# Fitting a nanobody to a nuclear transport factor 2 family protein

A helical tyrosine, surrounded by small and nonpolar side chains, was the landmark of this site on the target, a nuclear transport factor 2 family protein. A helix near the C-terminus and several loops completed the surface facing the binder, a nanobody (VHH).

Target sequence: MTDEEIRARNLATLHRALAAVGDVQAQMAHYTDDAVFEFPYAAPPGRVEGKQVITEYLTGALAIFEMKLTVTEVHATTDPDKFVAEFTSEGRVTTTGKPYSNTYISVVRFRDGLICSQKEFYNPNAAVEALTPDE

Starting nanobody: EVQLVESGGGLVQPGRSLTLSCAASGFTFSKYAMGWYRQAPGKQRELVAAIQIKVTYYADSVKGRFTISRDNAKNSIYLQMNSLRPEDTALYYCARLLSLFFGDEGAVWGQGTQVTVSS

Predicted starting complex, target first:
């Protein structure tokens, strides 16, 4: 395949994966079995390896953060298997009932048309505010 | 006043088990994540295990050996520590956390209970 064909395939996969956020099985269908998710602004910084472990992690996260993602921009790179996505979230935190929104950059890497690595950056202050009960 | 009181620490031989308990008061227990951290001499405090709703997290060094649980009726969390090793020697802290996913931002800490594993 040409680099342009590889880019087009990977871009389509990326959009489908981001559009499926909220349905963990649908989202993870776009990932390799050995995929790695990283969250550098978690404390300690998070690293989750393997589709099954990521599925459990995201299932837990979505029990707390009820949200919908909107892709705002996707950047191709000189590597046809590497993209940077910008997206936002809008929703609520189930434990506090407070509204929650965030902004993100994810660095996403592909292997054979599936996501094998995702490093996701978000605003931790927005999360802390939404998670903090009003007392 | 928010209070977290750990108990159950002690001196044990390698391969043995201990159960730590943390009794919480002064807040709506079920609305928070809870965790166990530990600090060995000369090291930084590290997350050992945490629990929020039905979701648990374990540090790689303790997976398969330690189990966190919570009892909302008793406002308590527990850490079952099996197959203890000398490297598990540390002061173990109970923590109230905002979330499993955003570390110890806004955490409230107990005073800790010492676990010493020695042969």
């Amino acid at each position: 395949m040409t680099d342009e064909e590889i880019r087009a395939r990977n871009l389509a996969t990326l959009h489908r994966a981001l559009a499926a956020v909220g349905d963990v099985q649908a989202q993870m269908a776009h990932y390799t079995d050995d995929a790695v998710f990283e969250f550098p602004y978690a404390a300690p910084p998070g690293r989750v390896e393997g589709k099954q472990v990521i599925t459990e992690y995201l299932t837990g996260a979505l029990a707390i953060f009820e949200m919908k993602l909107t892709v705002t921009e996707v950047h191709a790179t000189t590597d046809p298997d590497k993209f940077v996505a910008e997206f936002t979230s809008e929703g609520r935190v189930t434990t506090t009932g407070k509204p929650y929104s965030n902004t993100y950059i994810s660095v996403v890497r592909f292997r054979d048309g599936l996501i094998c690595s995702q490093k996701e950056f978000y605003n931790p202050n927005a999360a802390v505010e939404a998670l903090t009960p009003d007392e | 006043e928010v209070q977290l009181v750990e108990s159950g620490g002690g001196l044990v031989q390698p391969g043995r088990s201990l159960t730590l308990s943390c009794a919480a008061s002064g807040f709506t227990f079920s609305k928070y994540a809870m965790g166990w951290y530990r600090q060995a001499p000369g090291k930084q405090r590290e997350l050992v295990a945490a629990i929020q709703i039905k979701v648990t997290y374990y540090a790689d060094s303790v997976k398969g050996r330690f189990t966190i649980s919570r009892d909302n009726a008793k406002n308590s969390i527990y850490l079952q520590m099996n197959s203890l090793r000398p490297e598990d020697t540390a002061l173990y802290y109970c923590a109230r956390l905002l979330s499993l996913f955003f570390g110890d931002e806004g955490a409230v800490w107990g005073q800790g209970t010492q676990v010493t594993v020695s042969s």

All structures and binding changes here were predicted by computation, not observed in experiments. Numbering runs sequentially along each chain, rather than by an antibody scheme. Each mutant was made from the current lead, the best design up to that point.

## CDR2 and the middle of CDR3

The first swap was Ile53→Met in CDR2, where the isoleucine rested against target Thr95. Predicted binding was about the same, so the starting design remained the lead. Methionine also reached Thr95, apparently trading one nonpolar contact for a similar one.

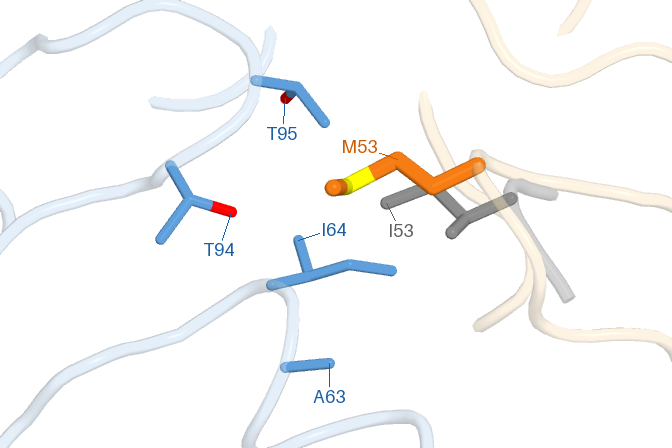
Ile53→Met near target Ile64 and Thr95, with the old side chain gray, the new one orange and target residues blue. Throughout, dashed lines are the polar contacts of just the one model drawn; the text counts only contacts that most of the models share.

Next came Gln52→Glu with Gly103→Ser. Gln52 lay against target Ile64, while Gly103 in CDR3 made a backbone-to-backbone hydrogen bond with target Ala43. This mutant was predicted to bind worse and could not be placed reliably. A charge beside isoleucine or the loss of glycine's flexibility could have been responsible.

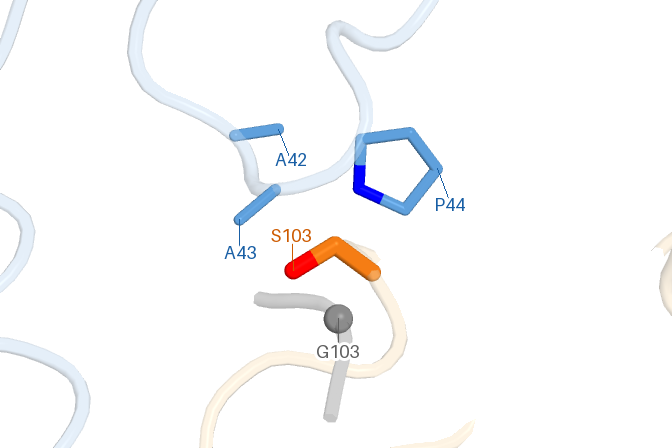
Gly103→Ser beside target Ala42, Ala43 and Pro44.

Leu98→Thr and Phe101→Pro changed CDR3 together. Leu98 touched target Val128 and Thr132, and Phe101 sat against target Tyr57, Gly60, Ala61 and Ile64. The modelled interface deteriorated, leaving no dependable binding geometry. Both swaps removed nonpolar surface, and proline may also have distorted the loop.

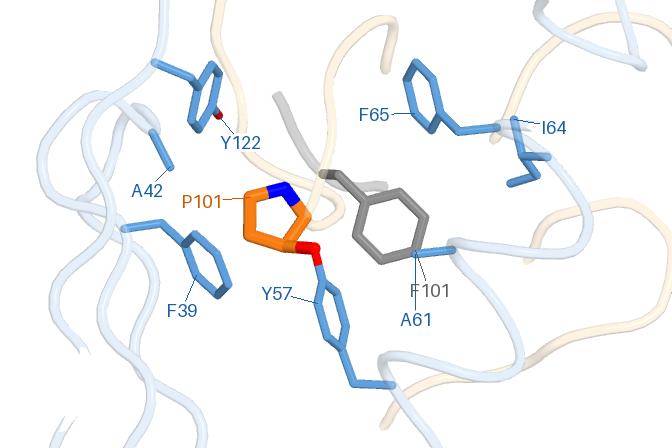
Phe101→Pro among target Phe39, Tyr57, Ile64, Phe65 and Tyr122.

Phe101→Met replaced the same ring, this time alongside Glu105→Gln, at a CDR3 residue that touched target Val128. The pair was predicted to diminish binding. The new contacts were uncertain, and the effect of a slimmer, more flexible side chain could not be separated from that of the lost charge.

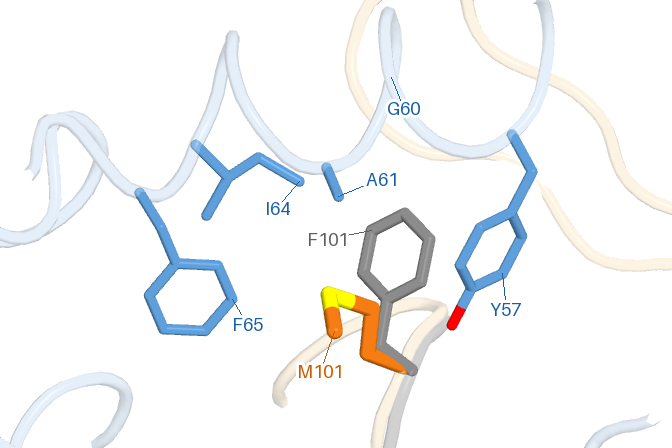
Phe101→Met with target Tyr57, Gly60, Ala61, Ile64 and Phe65.

Phe101→Thr altered the contact with the target's Tyr57 helix on its own. The mutant was predicted to bind worse, and its position on the target was unresolved. A short, polar, branched side chain was probably a poor match for that hydrophobic surface.

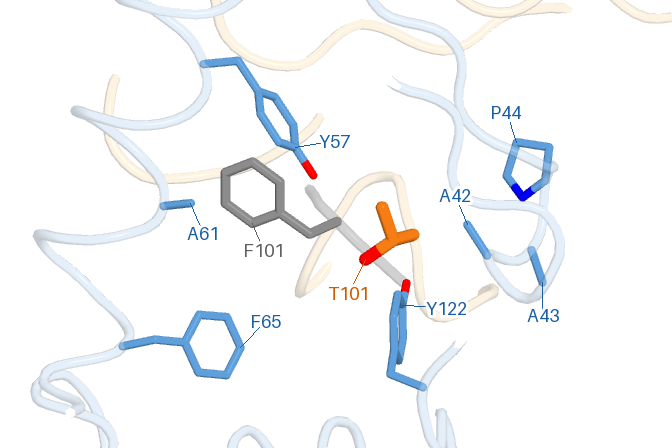
Phe101→Thr with target Pro44, Tyr57, Ala61 and Phe65.

## The target's C-terminal stretch

Still on the starting design, Tyr32→Leu replaced a CDR1 ring that leaned on target Pro133. Predicted binding hardly changed, and the swap was not kept. Leucine found no consistent partner and the nanobody shifted, suggesting that the ring helped set the orientation without being essential.

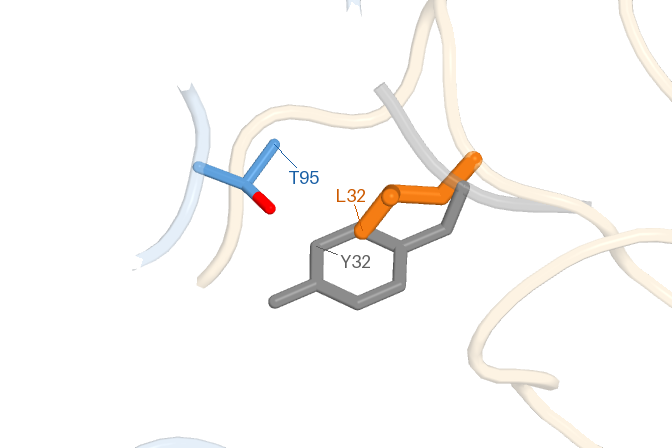
Tyr32→Leu with target Thr95, the old binder superimposed on the new pose.

Ser99→Asp changed a small CDR3 residue in contact with target Leu131. The modelled interface deteriorated, and no trustworthy arrangement emerged. A carboxylate is costly to strip of water, and a neighboring leucine would likely have offered little in return.

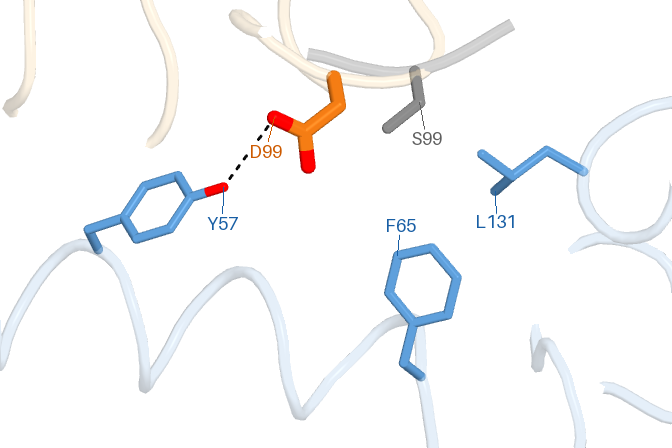
Ser99→Asp near target Tyr57, Phe65 and Leu131.

## The target's Tyr57 helix and Thr95 loop

Ile53→Gly was combined with Phe101→Tyr. The old side chains touched target Thr95 and the helix face from Tyr57 to Ile64, respectively. This mutant was predicted to bind far better and became the current lead.

Tyr101 stayed against target Tyr57, Gly60 and Ala61 and hydrogen-bonded to the backbone of Gly60 and Ala61. Gly53 only grazed target Thr95, which now formed a hydrogen bond with binder Gln52. Binder Val55 gained contact with target Ile64, while binder Phe102 lost target Phe65. The added hydroxyl and a roomier CDR2 may both have helped, but neither swap was tested alone.

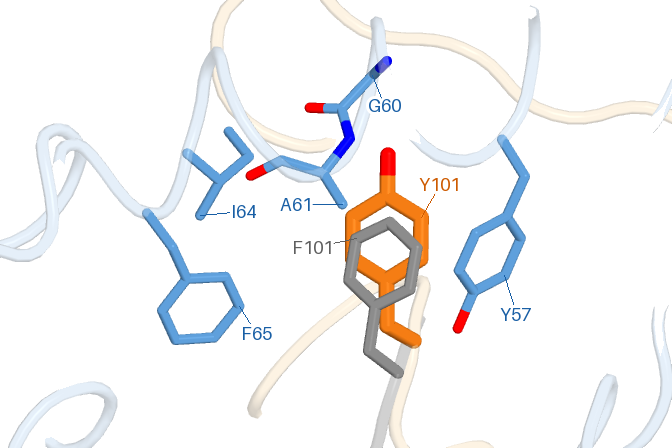
Phe101→Tyr with target Tyr57, Gly60, Ala61 and Ile64.

On that lead, Val55→Tyr enlarged a CDR2 residue lying against target Gly60 and Ile64. The swap was predicted to diminish binding. Tyr55 touched target Gly60 and Ala63, and the hydrogen bonds from Gln52 to target Thr95 and from Tyr101 to target Ala61 disappeared. Binder Leu98 did reach target Leu131, and binder Asp104 gained a backbone hydrogen bond with target Ala43. The larger ring perhaps nudged the loops into a poorer overall fit.

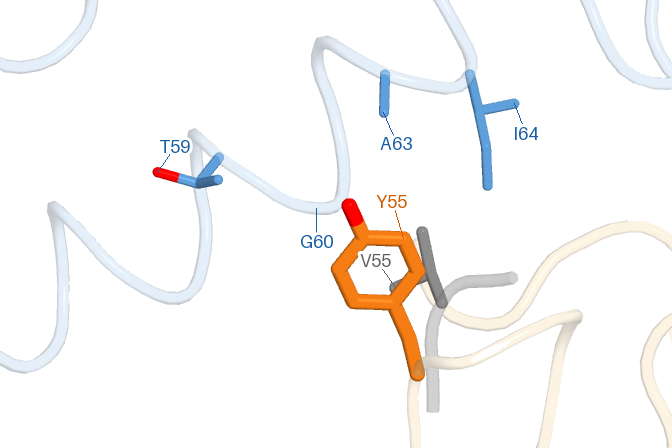
Val55→Tyr beside target Thr59, Gly60, Ala63 and Ile64.

Another mutant paired Lys31→Gln with Tyr101→Leu. Lys31 in CDR1 touched target Pro133, and Tyr101 held its packing and hydrogen bonds on the helix. The modelled interface improved, and both swaps were carried forward.

Gln31 spread across target Thr95, Thr96 and Pro133. Leu101 gave up the hydrogen bonds but nestled among target Tyr57, Ala61, Ile64 and Phe65. Binder Leu98 picked up target Leu131, and binder Gln52 lost its bond to Thr95. The new packing may have outweighed the lost polar contacts.

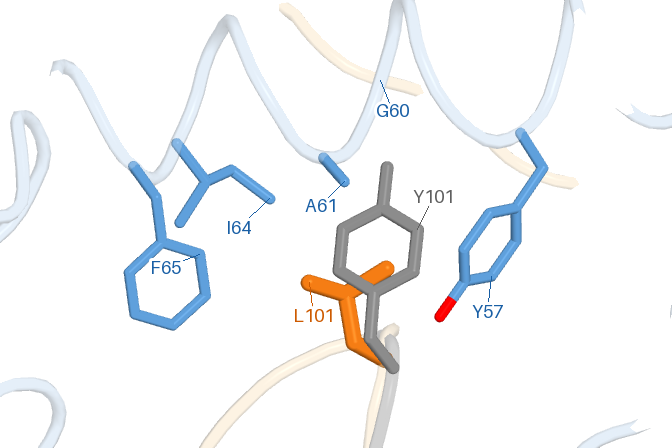
Tyr101→Leu among target Tyr57, Ala61, Ile64 and Phe65.

## CDR1 between the target's threonines and Pro133

Gln31→His came with Arg96→Ser. Gln31 bridged target Thr95, Thr96 and Pro133, whereas the binder's Arg96, at the base of CDR3, had no persistent target contact. The mutant was predicted to bind much worse, with no reliable placement. Histidine may have fitted poorly, or the arginine may have been supporting the shape of CDR3.

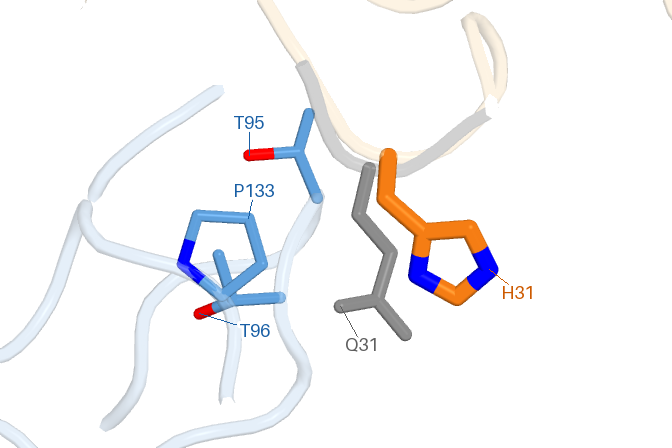
Gln31→His near target Thr95, Thr96 and Pro133, with the mutant overlaid on the earlier design's pose.

Gln31→Lys and Gln52→Phe then changed that same bridging residue and the CDR2 contact with target Ile64. Together they were predicted to diminish binding sharply. The complex was too uncertain for its contacts to explain why.

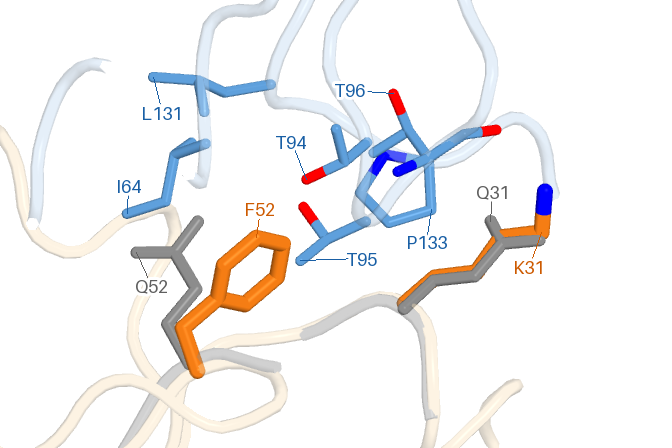
Gln31→Lys and Gln52→Phe overlaid on the earlier design's pose, with target Ile64, Thr95, Thr96 and Pro133.

Gln31→Lys alone restored the original residue beside the target's threonines and Pro133. The modelled interface deteriorated severely, again without a dependable geometry, so the phenylalanine was not needed to explain the previous loss. With Leu101 present, position 31 evidently mattered, which suggested that glutamine had contributed to the earlier paired gain. Its shorter, neutral amide probably suited this spot better than a charged lysine.

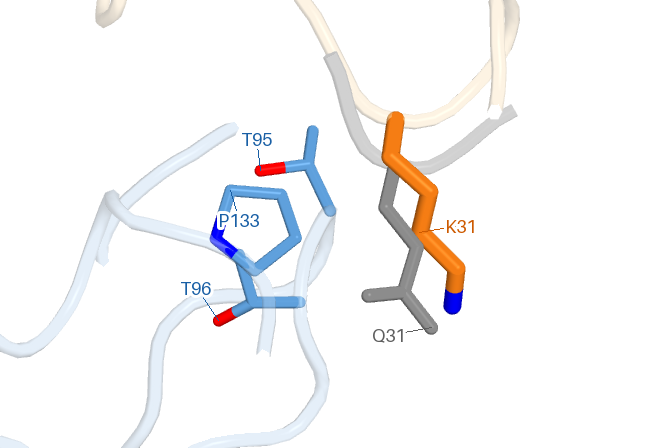
Gln31→Lys beside target Thr95, Thr96 and Pro133.

## CDR3 against the target's Val128 helix

Gly106→Tyr added a ring at a CDR3 position that had no regular contact with the target. It was predicted to boost binding and joined the current lead. Tyr106 settled against target Val128, although binder Phe102 lost touch with target Ala127. Covering more of the valine's nonpolar surface was a plausible source of the gain.

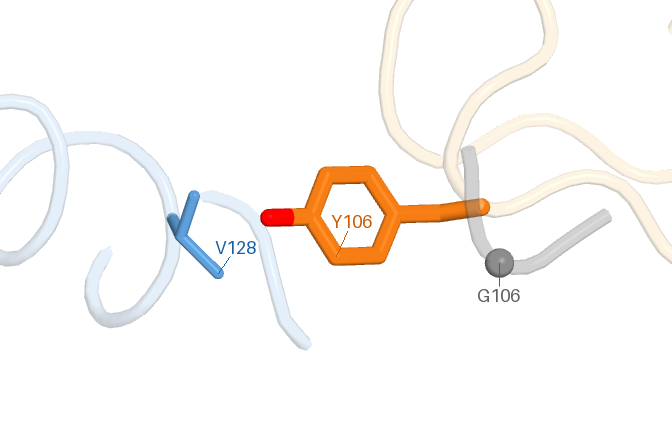
Gly106→Tyr next to target Val128.

Gln31→Tyr was then paired with Phe102→Met. In the current lead, Gln31 touched target Thr96 and Pro133, and Phe102 lay on target Val128 and Leu131. This mutant was predicted to bind far worse. Tyr31 kept the same partners, but Met102 retained only Leu131, and binder Val55 lost target Ile64. Thinner hydrophobic packing was a possible cause, though the bulkier residue at 31 could have shared the blame.

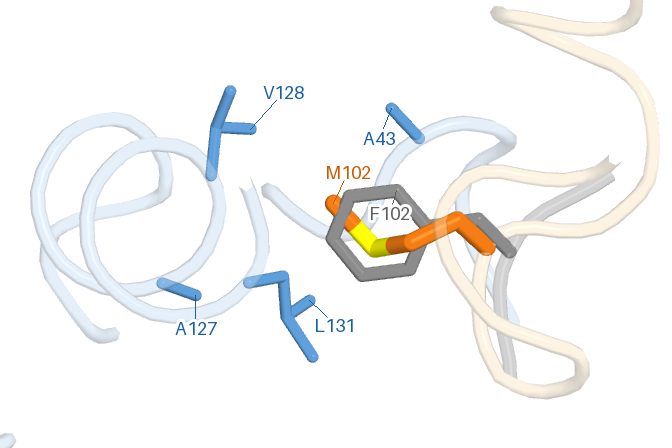
Phe102→Met with target Ala43, Ala127, Val128 and Leu131.

## The whole interface

The best design carried Lys31→Gln, Ile53→Gly, Phe101→Leu and Gly106→Tyr. It was predicted to bind far better than the start, with a confidently modelled interface.

Final nanobody: EVQLVESGGGLVQPGRSLTLSCAASGFTFSQYAMGWYRQAPGKQRELVAAIQGKVTYYADSVKGRFTISRDNAKNSIYLQMNSLRPEDTALYYCARLLSLLFGDEYAVWGQGTQVTVSS

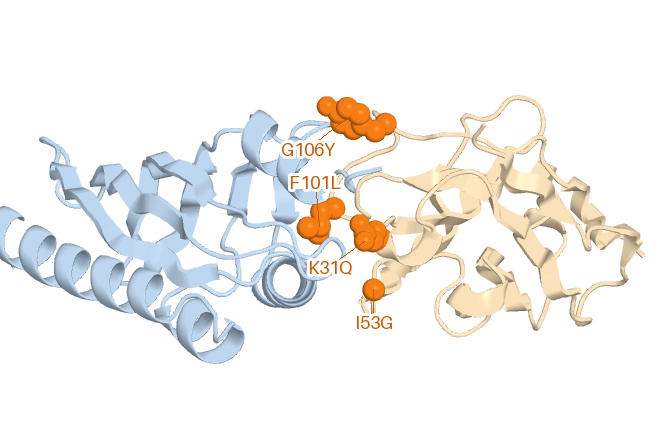
The final complex, with the target pale blue, the binder pale orange and side chains that differ from the start as orange spheres.

The predictions favored a hydrophobic CDR3 spanning both target helices. Binder Leu101 met the patch around target Tyr57 and Phe65, while Leu98, Phe102 and Tyr106 covered the helix bearing target Val128 and Leu131. Binder Gln52, Val55 and Leu100 gathered around target Ile64. Polar contacts lined the edges, with Gly103 bonded to the target's Ala43 backbone, and Thr28 and Tyr32 to target Glu135.

For this target, the modelled preferences were a sizeable, mostly nonpolar side chain at binder position 101, neutral glutamine at 31 when 101 was leucine, and tyrosine over glycine at 106. Glycine at 53 was compatible, though its own contribution was never isolated. The clearest things to avoid were threonine at 101, aspartate at 99, a bulky tyrosine at 55 and lysine at 31 alongside Leu101. The case for leaving Gln52, Arg96, Leu98, Phe102, Gly103 and Glu105 unchanged was weaker, because it rested only on paired swaps.